# Mutating a nanobody against ribosomal silencing factor RsfS

The target is bacterial ribosomal silencing factor RsfS: MIKEKTEKGTGVLTGAIIDGIREKKGYDIVILDLSKIENAVCSTFVICHGTSDTQVGAIADSIFDIVKKNTGQSPWHKEGYQNSDWILLDYVDVVVHVFNLDTRKFYNLEGLWADAEKRIIND

The starting nanobody, numbered sequentially along its chain, is: QVQLQESGGGLVQPGGSLRLSCAASGFILLRDVMSWVRQAPGEGREWVSGILVIGPKTDYADSVKGRFTIARDNVKNTLYLLMDSLKSDDTAVYYCAKGRAGPDYSDLDDYDSWGQGTQVTVSS

Every structure and binding outcome here is computed, and none comes from a measurement.

## Design 1: Gly55Pro

The starting nanobody is the first template, the best design so far, on which each mutation is made. Its Gly55, in CDR2, forms a backbone hydrogen bond to target Trp113. In the prediction, Gly55Pro seems to hurt binding severely.

The variant has no reliable placement on RsfS, so glycine stays. Proline restricts the backbone and lacks an amide hydrogen, and either property could disturb the loop's approach to Trp113.

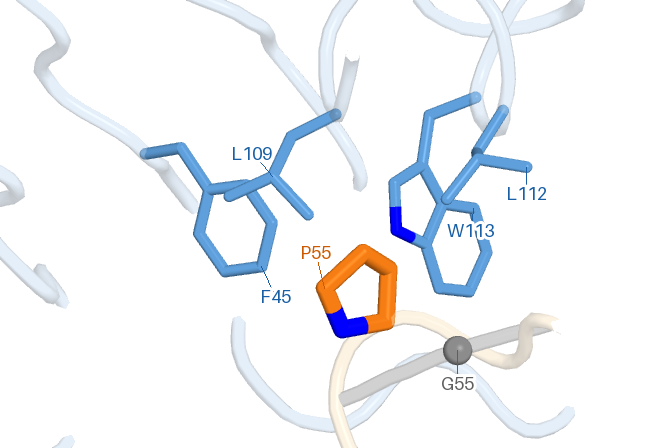
Gly55Pro is laid onto the template's pose, with the old residue in gray, the new in orange, and target Phe45, Leu109, Leu112 and Trp113 in blue. Dashes in these pictures mark polar contacts in a single prediction; only those that persist from model to model count as bonds in the text.

## Design 2: Arg31Trp

Binder Arg31, in CDR1, lies against target Glu79, Trp86 and Leu88, forming a salt bridge with Glu79 and a hydrogen bond to the Trp86 backbone. Arg31Trp leaves the nanobody a far weaker predicted binder.

No convincing complex emerges, and the template is unchanged. Tryptophan cannot supply the salt bridge, and its rigid rings probably fit poorly where a flexible chain lay.

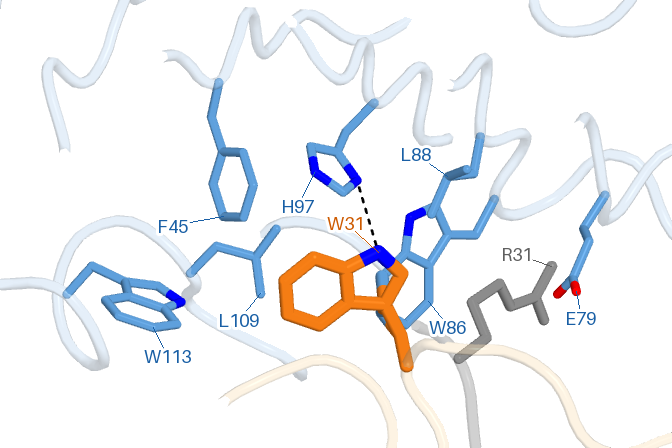
Arg31Trp is shown with target residues including Glu79, Trp86 and Leu88.

## Design 3: Lys57Glu

Lys57, in CDR2, rests against target Phe106 and Leu112. Modeling suggests that, with Lys57Glu, the binder loses much of its affinity.

The variant's position on the target is uncertain, and lysine is retained. Its long hydrocarbon stem may suit these nonpolar helix residues, whereas the shorter glutamate would bring a negative charge close to them.

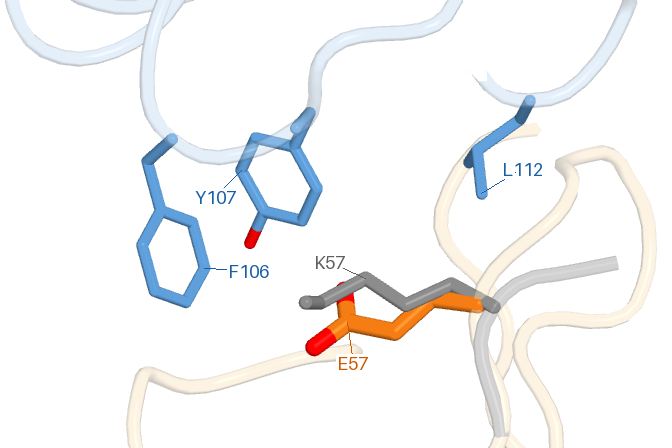
Lys57Glu is laid onto the template's pose beside target Phe106, Tyr107 and Leu112.

## Design 4: Leu29Ser

Leu29, in CDR1, contacts target His77. With Leu29Ser in place, the design is predicted to outperform the template.

Ser29 forms a hydrogen bond to target Glu79. Binder Phe27 now reaches His77, and binder Ala101 gains a backbone hydrogen bond to target Tyr107. A small hydroxyl side chain plausibly suits the nearby carboxylate while making room for Phe27. This design becomes the template.

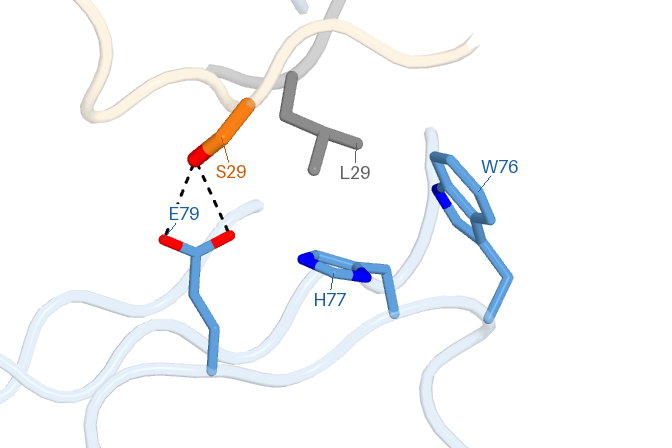
Leu29Ser is shown with target Trp76, His77 and Glu79.

## Design 5: Ile54Tyr

In the new template, Ile54 of CDR2 sits among target Phe45, Trp86, His97 and Leu109, with a backbone hydrogen bond to Trp113. Ile54Tyr appears to damage predicted binding badly.

No dependable pose is found, and the mutation is dropped. The likely difficulty is space, since a long, rigid phenol must fit among several bulky target side chains.

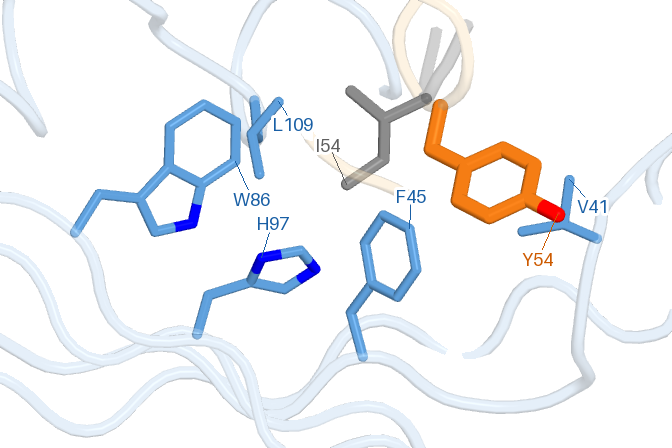
Ile54Tyr is shown with target Val41, Phe45, Trp86, His97 and Leu109.

## Design 6: Leu52Arg

Leu52, also in CDR2, only grazes target Tyr107 and Leu112. Leu52Arg makes the nanobody a much weaker binder in the model.

The variant cannot be placed with confidence, so leucine remains. Arginine may force a large charged group into mostly nonpolar surroundings. A residue with little direct contact can still be hard to replace.

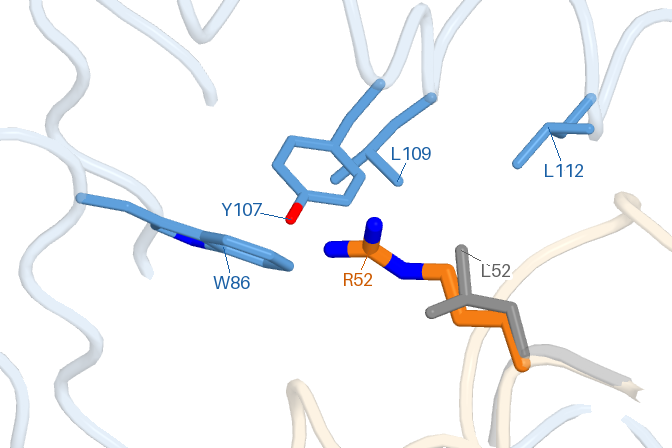
Leu52Arg is laid onto the template's pose near target Trp86, Tyr107, Leu109 and Leu112.

## Design 7: Gly55Pro on the Ser29 template

In the template carrying Ser29, binder Gly55 makes only light contact with target Leu112 and Trp113. Modeling indicates that Gly55Pro costs affinity in this background too, although the drop is less severe than in design 1.

Again there is no trustworthy pose, and glycine is kept. Because Gly55 has no hydrogen bond to the target to lose here, backbone restriction or crowding is the more likely explanation for both results.

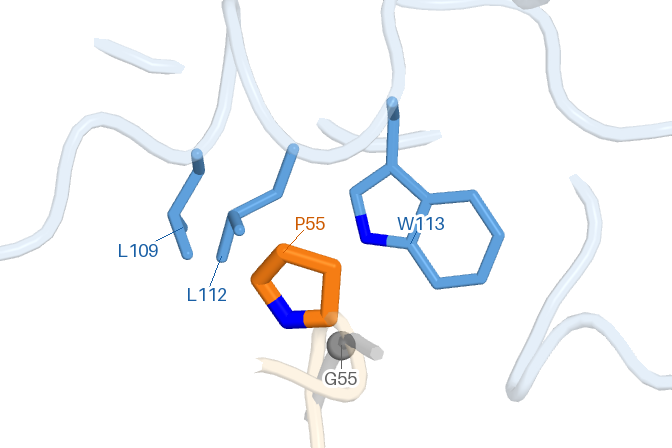
Gly55Pro is laid onto the template's pose beside target Leu109, Leu112 and Trp113.

## Design 8: Phe27Tyr

Phe27, in CDR1, lies against target Trp76 and His77. With Phe27Tyr, the design is expected to roughly match the template as a binder.

Tyr27 keeps both contacts. The aromatic ring appears to do the work, and the added hydroxyl brings no evident benefit. The template keeps phenylalanine.

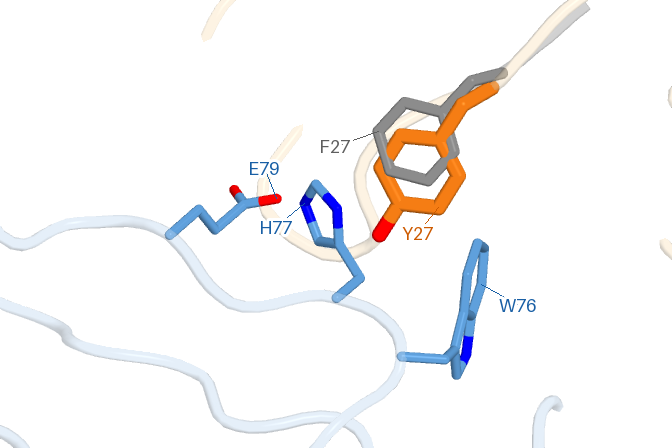
Phe27Tyr is shown with target Trp76, His77 and Glu79.

## Design 9: Arg31His

Binder Arg31 still pairs with target Glu79, bonds to the Trp86 backbone and touches Leu88. In the computed comparison, Arg31His seems to hurt binding.

His31 preserves the packing and the hydrogen bond, but not the salt bridge. Elsewhere, binder Leu52 gains contact with target Trp86, and binder Lys57 with Phe106 and Tyr107, while binder Ile54 loses Leu109 and Ala101 loses its bond to Tyr107. The missing charge pair is the simplest explanation, although these shifts may contribute. Arginine stays.

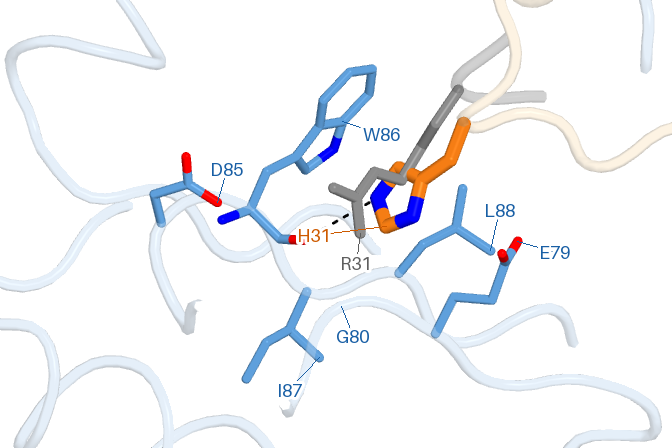
Arg31His is shown with target residues including Glu79, Asp85, Trp86 and Leu88.

## Design 10: Lys57Pro

In the current template, Lys57 leans on target Leu112. Lys57Pro leaves the nanobody a weaker predicted binder and is not carried forward.

Pro57 still touches Leu112, so the contacts do not explain the loss. Both proline and glutamate remove lysine's reach and positive charge, either of which may matter, and proline may also strain the backbone.

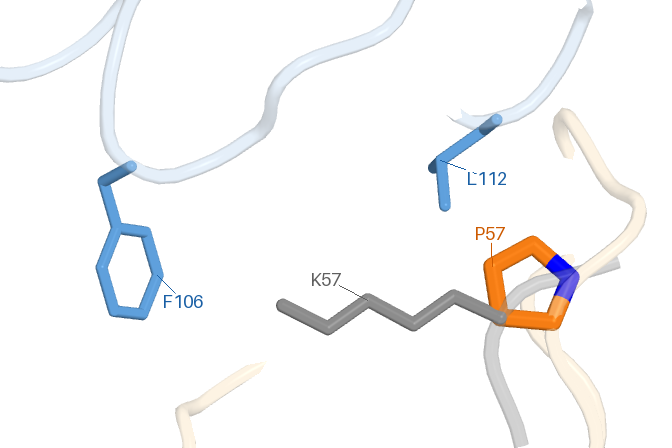
Lys57Pro is shown with target Phe106 and Leu112.

## Design 11: Arg31Glu

This mutation reverses the charge of binder Arg31, the partner of target Glu79 and neighbor of Trp86 and Leu88. Modeling suggests that affinity falls sharply with Arg31Glu.

No well-defined complex results, and the template stands. A carboxylate facing Glu79 probably turns attraction into repulsion, which would explain why glutamate fares worse than the largely neutral histidine.

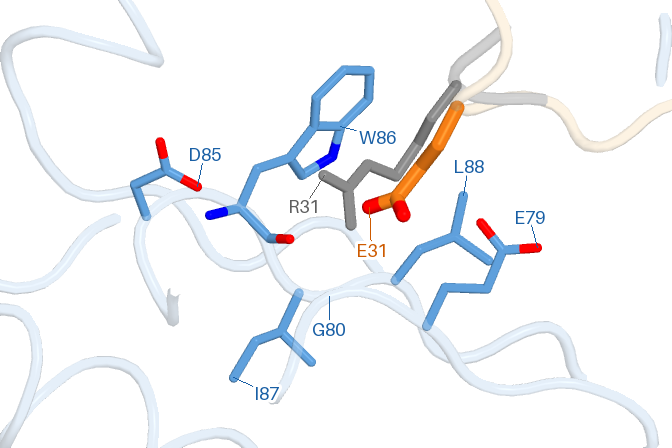
Arg31Glu is shown with target residues including Glu79, Asp85, Trp86 and Leu88.

## Design 12: Gly102Val

Gly102, in the binder's CDR3, just brushes target Tyr107. With Gly102Val, the design is predicted to bind about as well as the template.

Val102 makes no consistent contact with RsfS, so its added nonpolar surface apparently finds no partner. Glycine is retained.

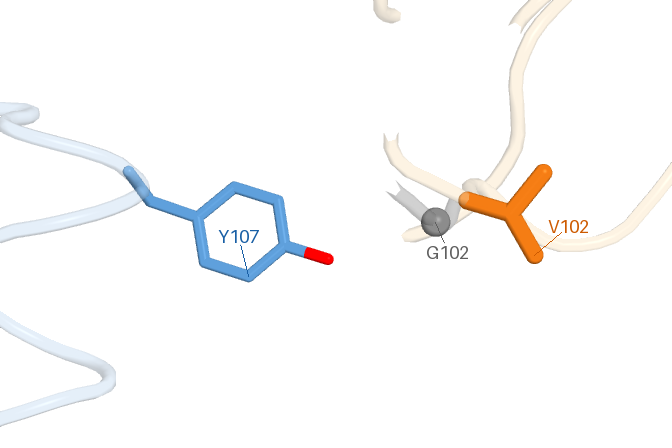
Gly102Val is shown with target Tyr107.

## Design 13: Arg31Ser

Here a short polar residue replaces binder Arg31, whose long side chain spans target Glu79, Trp86 and Leu88. Arg31Ser seems to reduce modeled binding.

The variant's pose is unresolved, and arginine is kept. Serine presumably lacks both the reach and the charge for this site. All four replacements at this position give up the positive guanidinium group, and all rank below their templates.

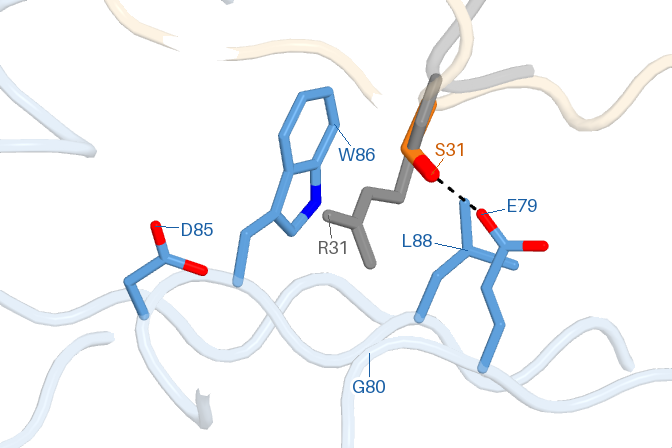
Arg31Ser is shown with target Glu79, Gly80, Asp85, Trp86 and Leu88.

## Design 14: Ile54Ala

Binder Ile54 contacts target Phe45, Trp86, His97 and Leu109, and its backbone bonds to Trp113. Ile54Ala leaves the nanobody a stronger predicted binder.

Ala54 keeps only the Trp86 contact and the bond to Trp113. Binder framework residue Asn74 gains packing against target Asn39, while binder Ala101 loses its bond to Tyr107. The contacts alone do not account for the gain. Taken with the tyrosine result, it suggests a tight site where a smaller side chain lets the loop settle more easily. The design, carrying Leu29Ser/Ile54Ala, becomes the template.

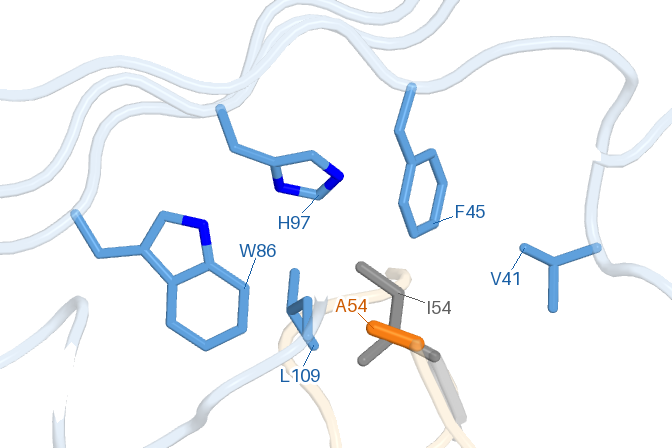
Ile54Ala is shown with target Val41, Phe45, Trp86, His97 and Leu109.

## Design 15: Pro103Arg

Pro103, in the binder's CDR3, rests on target Phe106. With Pro103Arg, the design is expected to bind better than the template.

Arg103 keeps the Phe106 contact and adds a salt bridge to target Asp102 and a hydrogen bond to target Thr103. Its stem probably replaces proline's nonpolar surface while its charged tip reaches polar groups on the same helix. The mutation is kept.

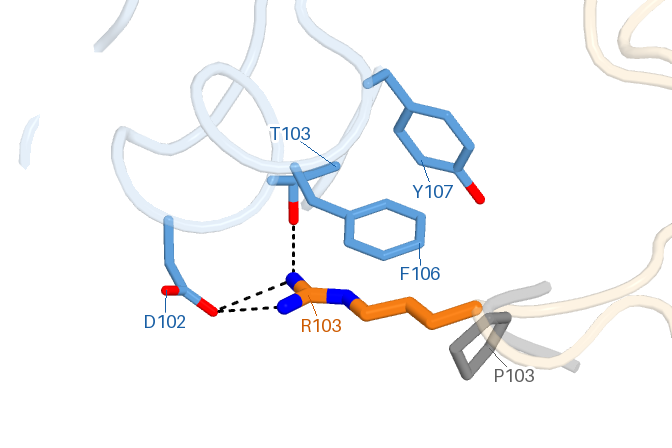
Pro103Arg is shown with target Asp102, Thr103, Phe106 and Tyr107.

## What RsfS asks of a binder

The best design overall is Leu29Ser/Ile54Ala/Pro103Arg. Its predicted binding is far better than that of the starting nanobody, and its interface is modeled with moderate confidence.

Its sequence is: QVQLQESGGGLVQPGGSLRLSCAASGFISLRDVMSWVRQAPGEGREWVSGILVAGPKTDYADSVKGRFTIARDNVKNTLYLLMDSLKSDDTAVYYCAKGRAGRDYSDLDDYDSWGQGTQVTVSS

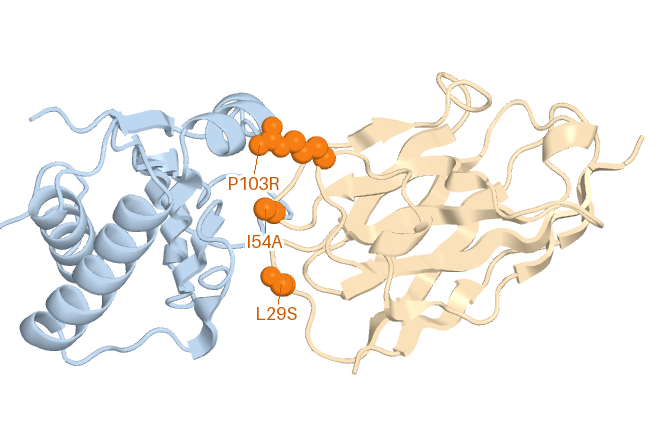
The final complex is shown with RsfS in pale blue, the nanobody in pale orange, and the side chains that differ from the start as orange spheres.

The predictions favor positive charges and hydrogen bond donors facing the target's acidic residues. Target Glu79 is met by binder Arg31, Arg100 and the small hydroxyl side chain of Ser29, while target Asp102 pairs with binder Arg103. At position 31, arginine is preferred to histidine or serine, and greatly preferred to tryptophan or glutamate.

Against the largely nonpolar surface formed by target Trp86, Phe106, Tyr107, Leu112 and Trp113, the predictions favor a CDR2 with nonpolar Leu52, small Ala54, flexible Gly55 and long Lys57. In CDR1, either phenylalanine or tyrosine at position 27 serves against target Trp76 and His77. Binder Leu30 and Pro56 add nonpolar packing, and Arg72 and Asn74 bond to target Asn39, but these positions, like Arg100, are untested.

The changes to avoid, according to the predictions, are loss of arginine at binder position 31, a bulky charged residue at 52, a large ring at 54, proline at 55 or 57, and a negative charge at 57.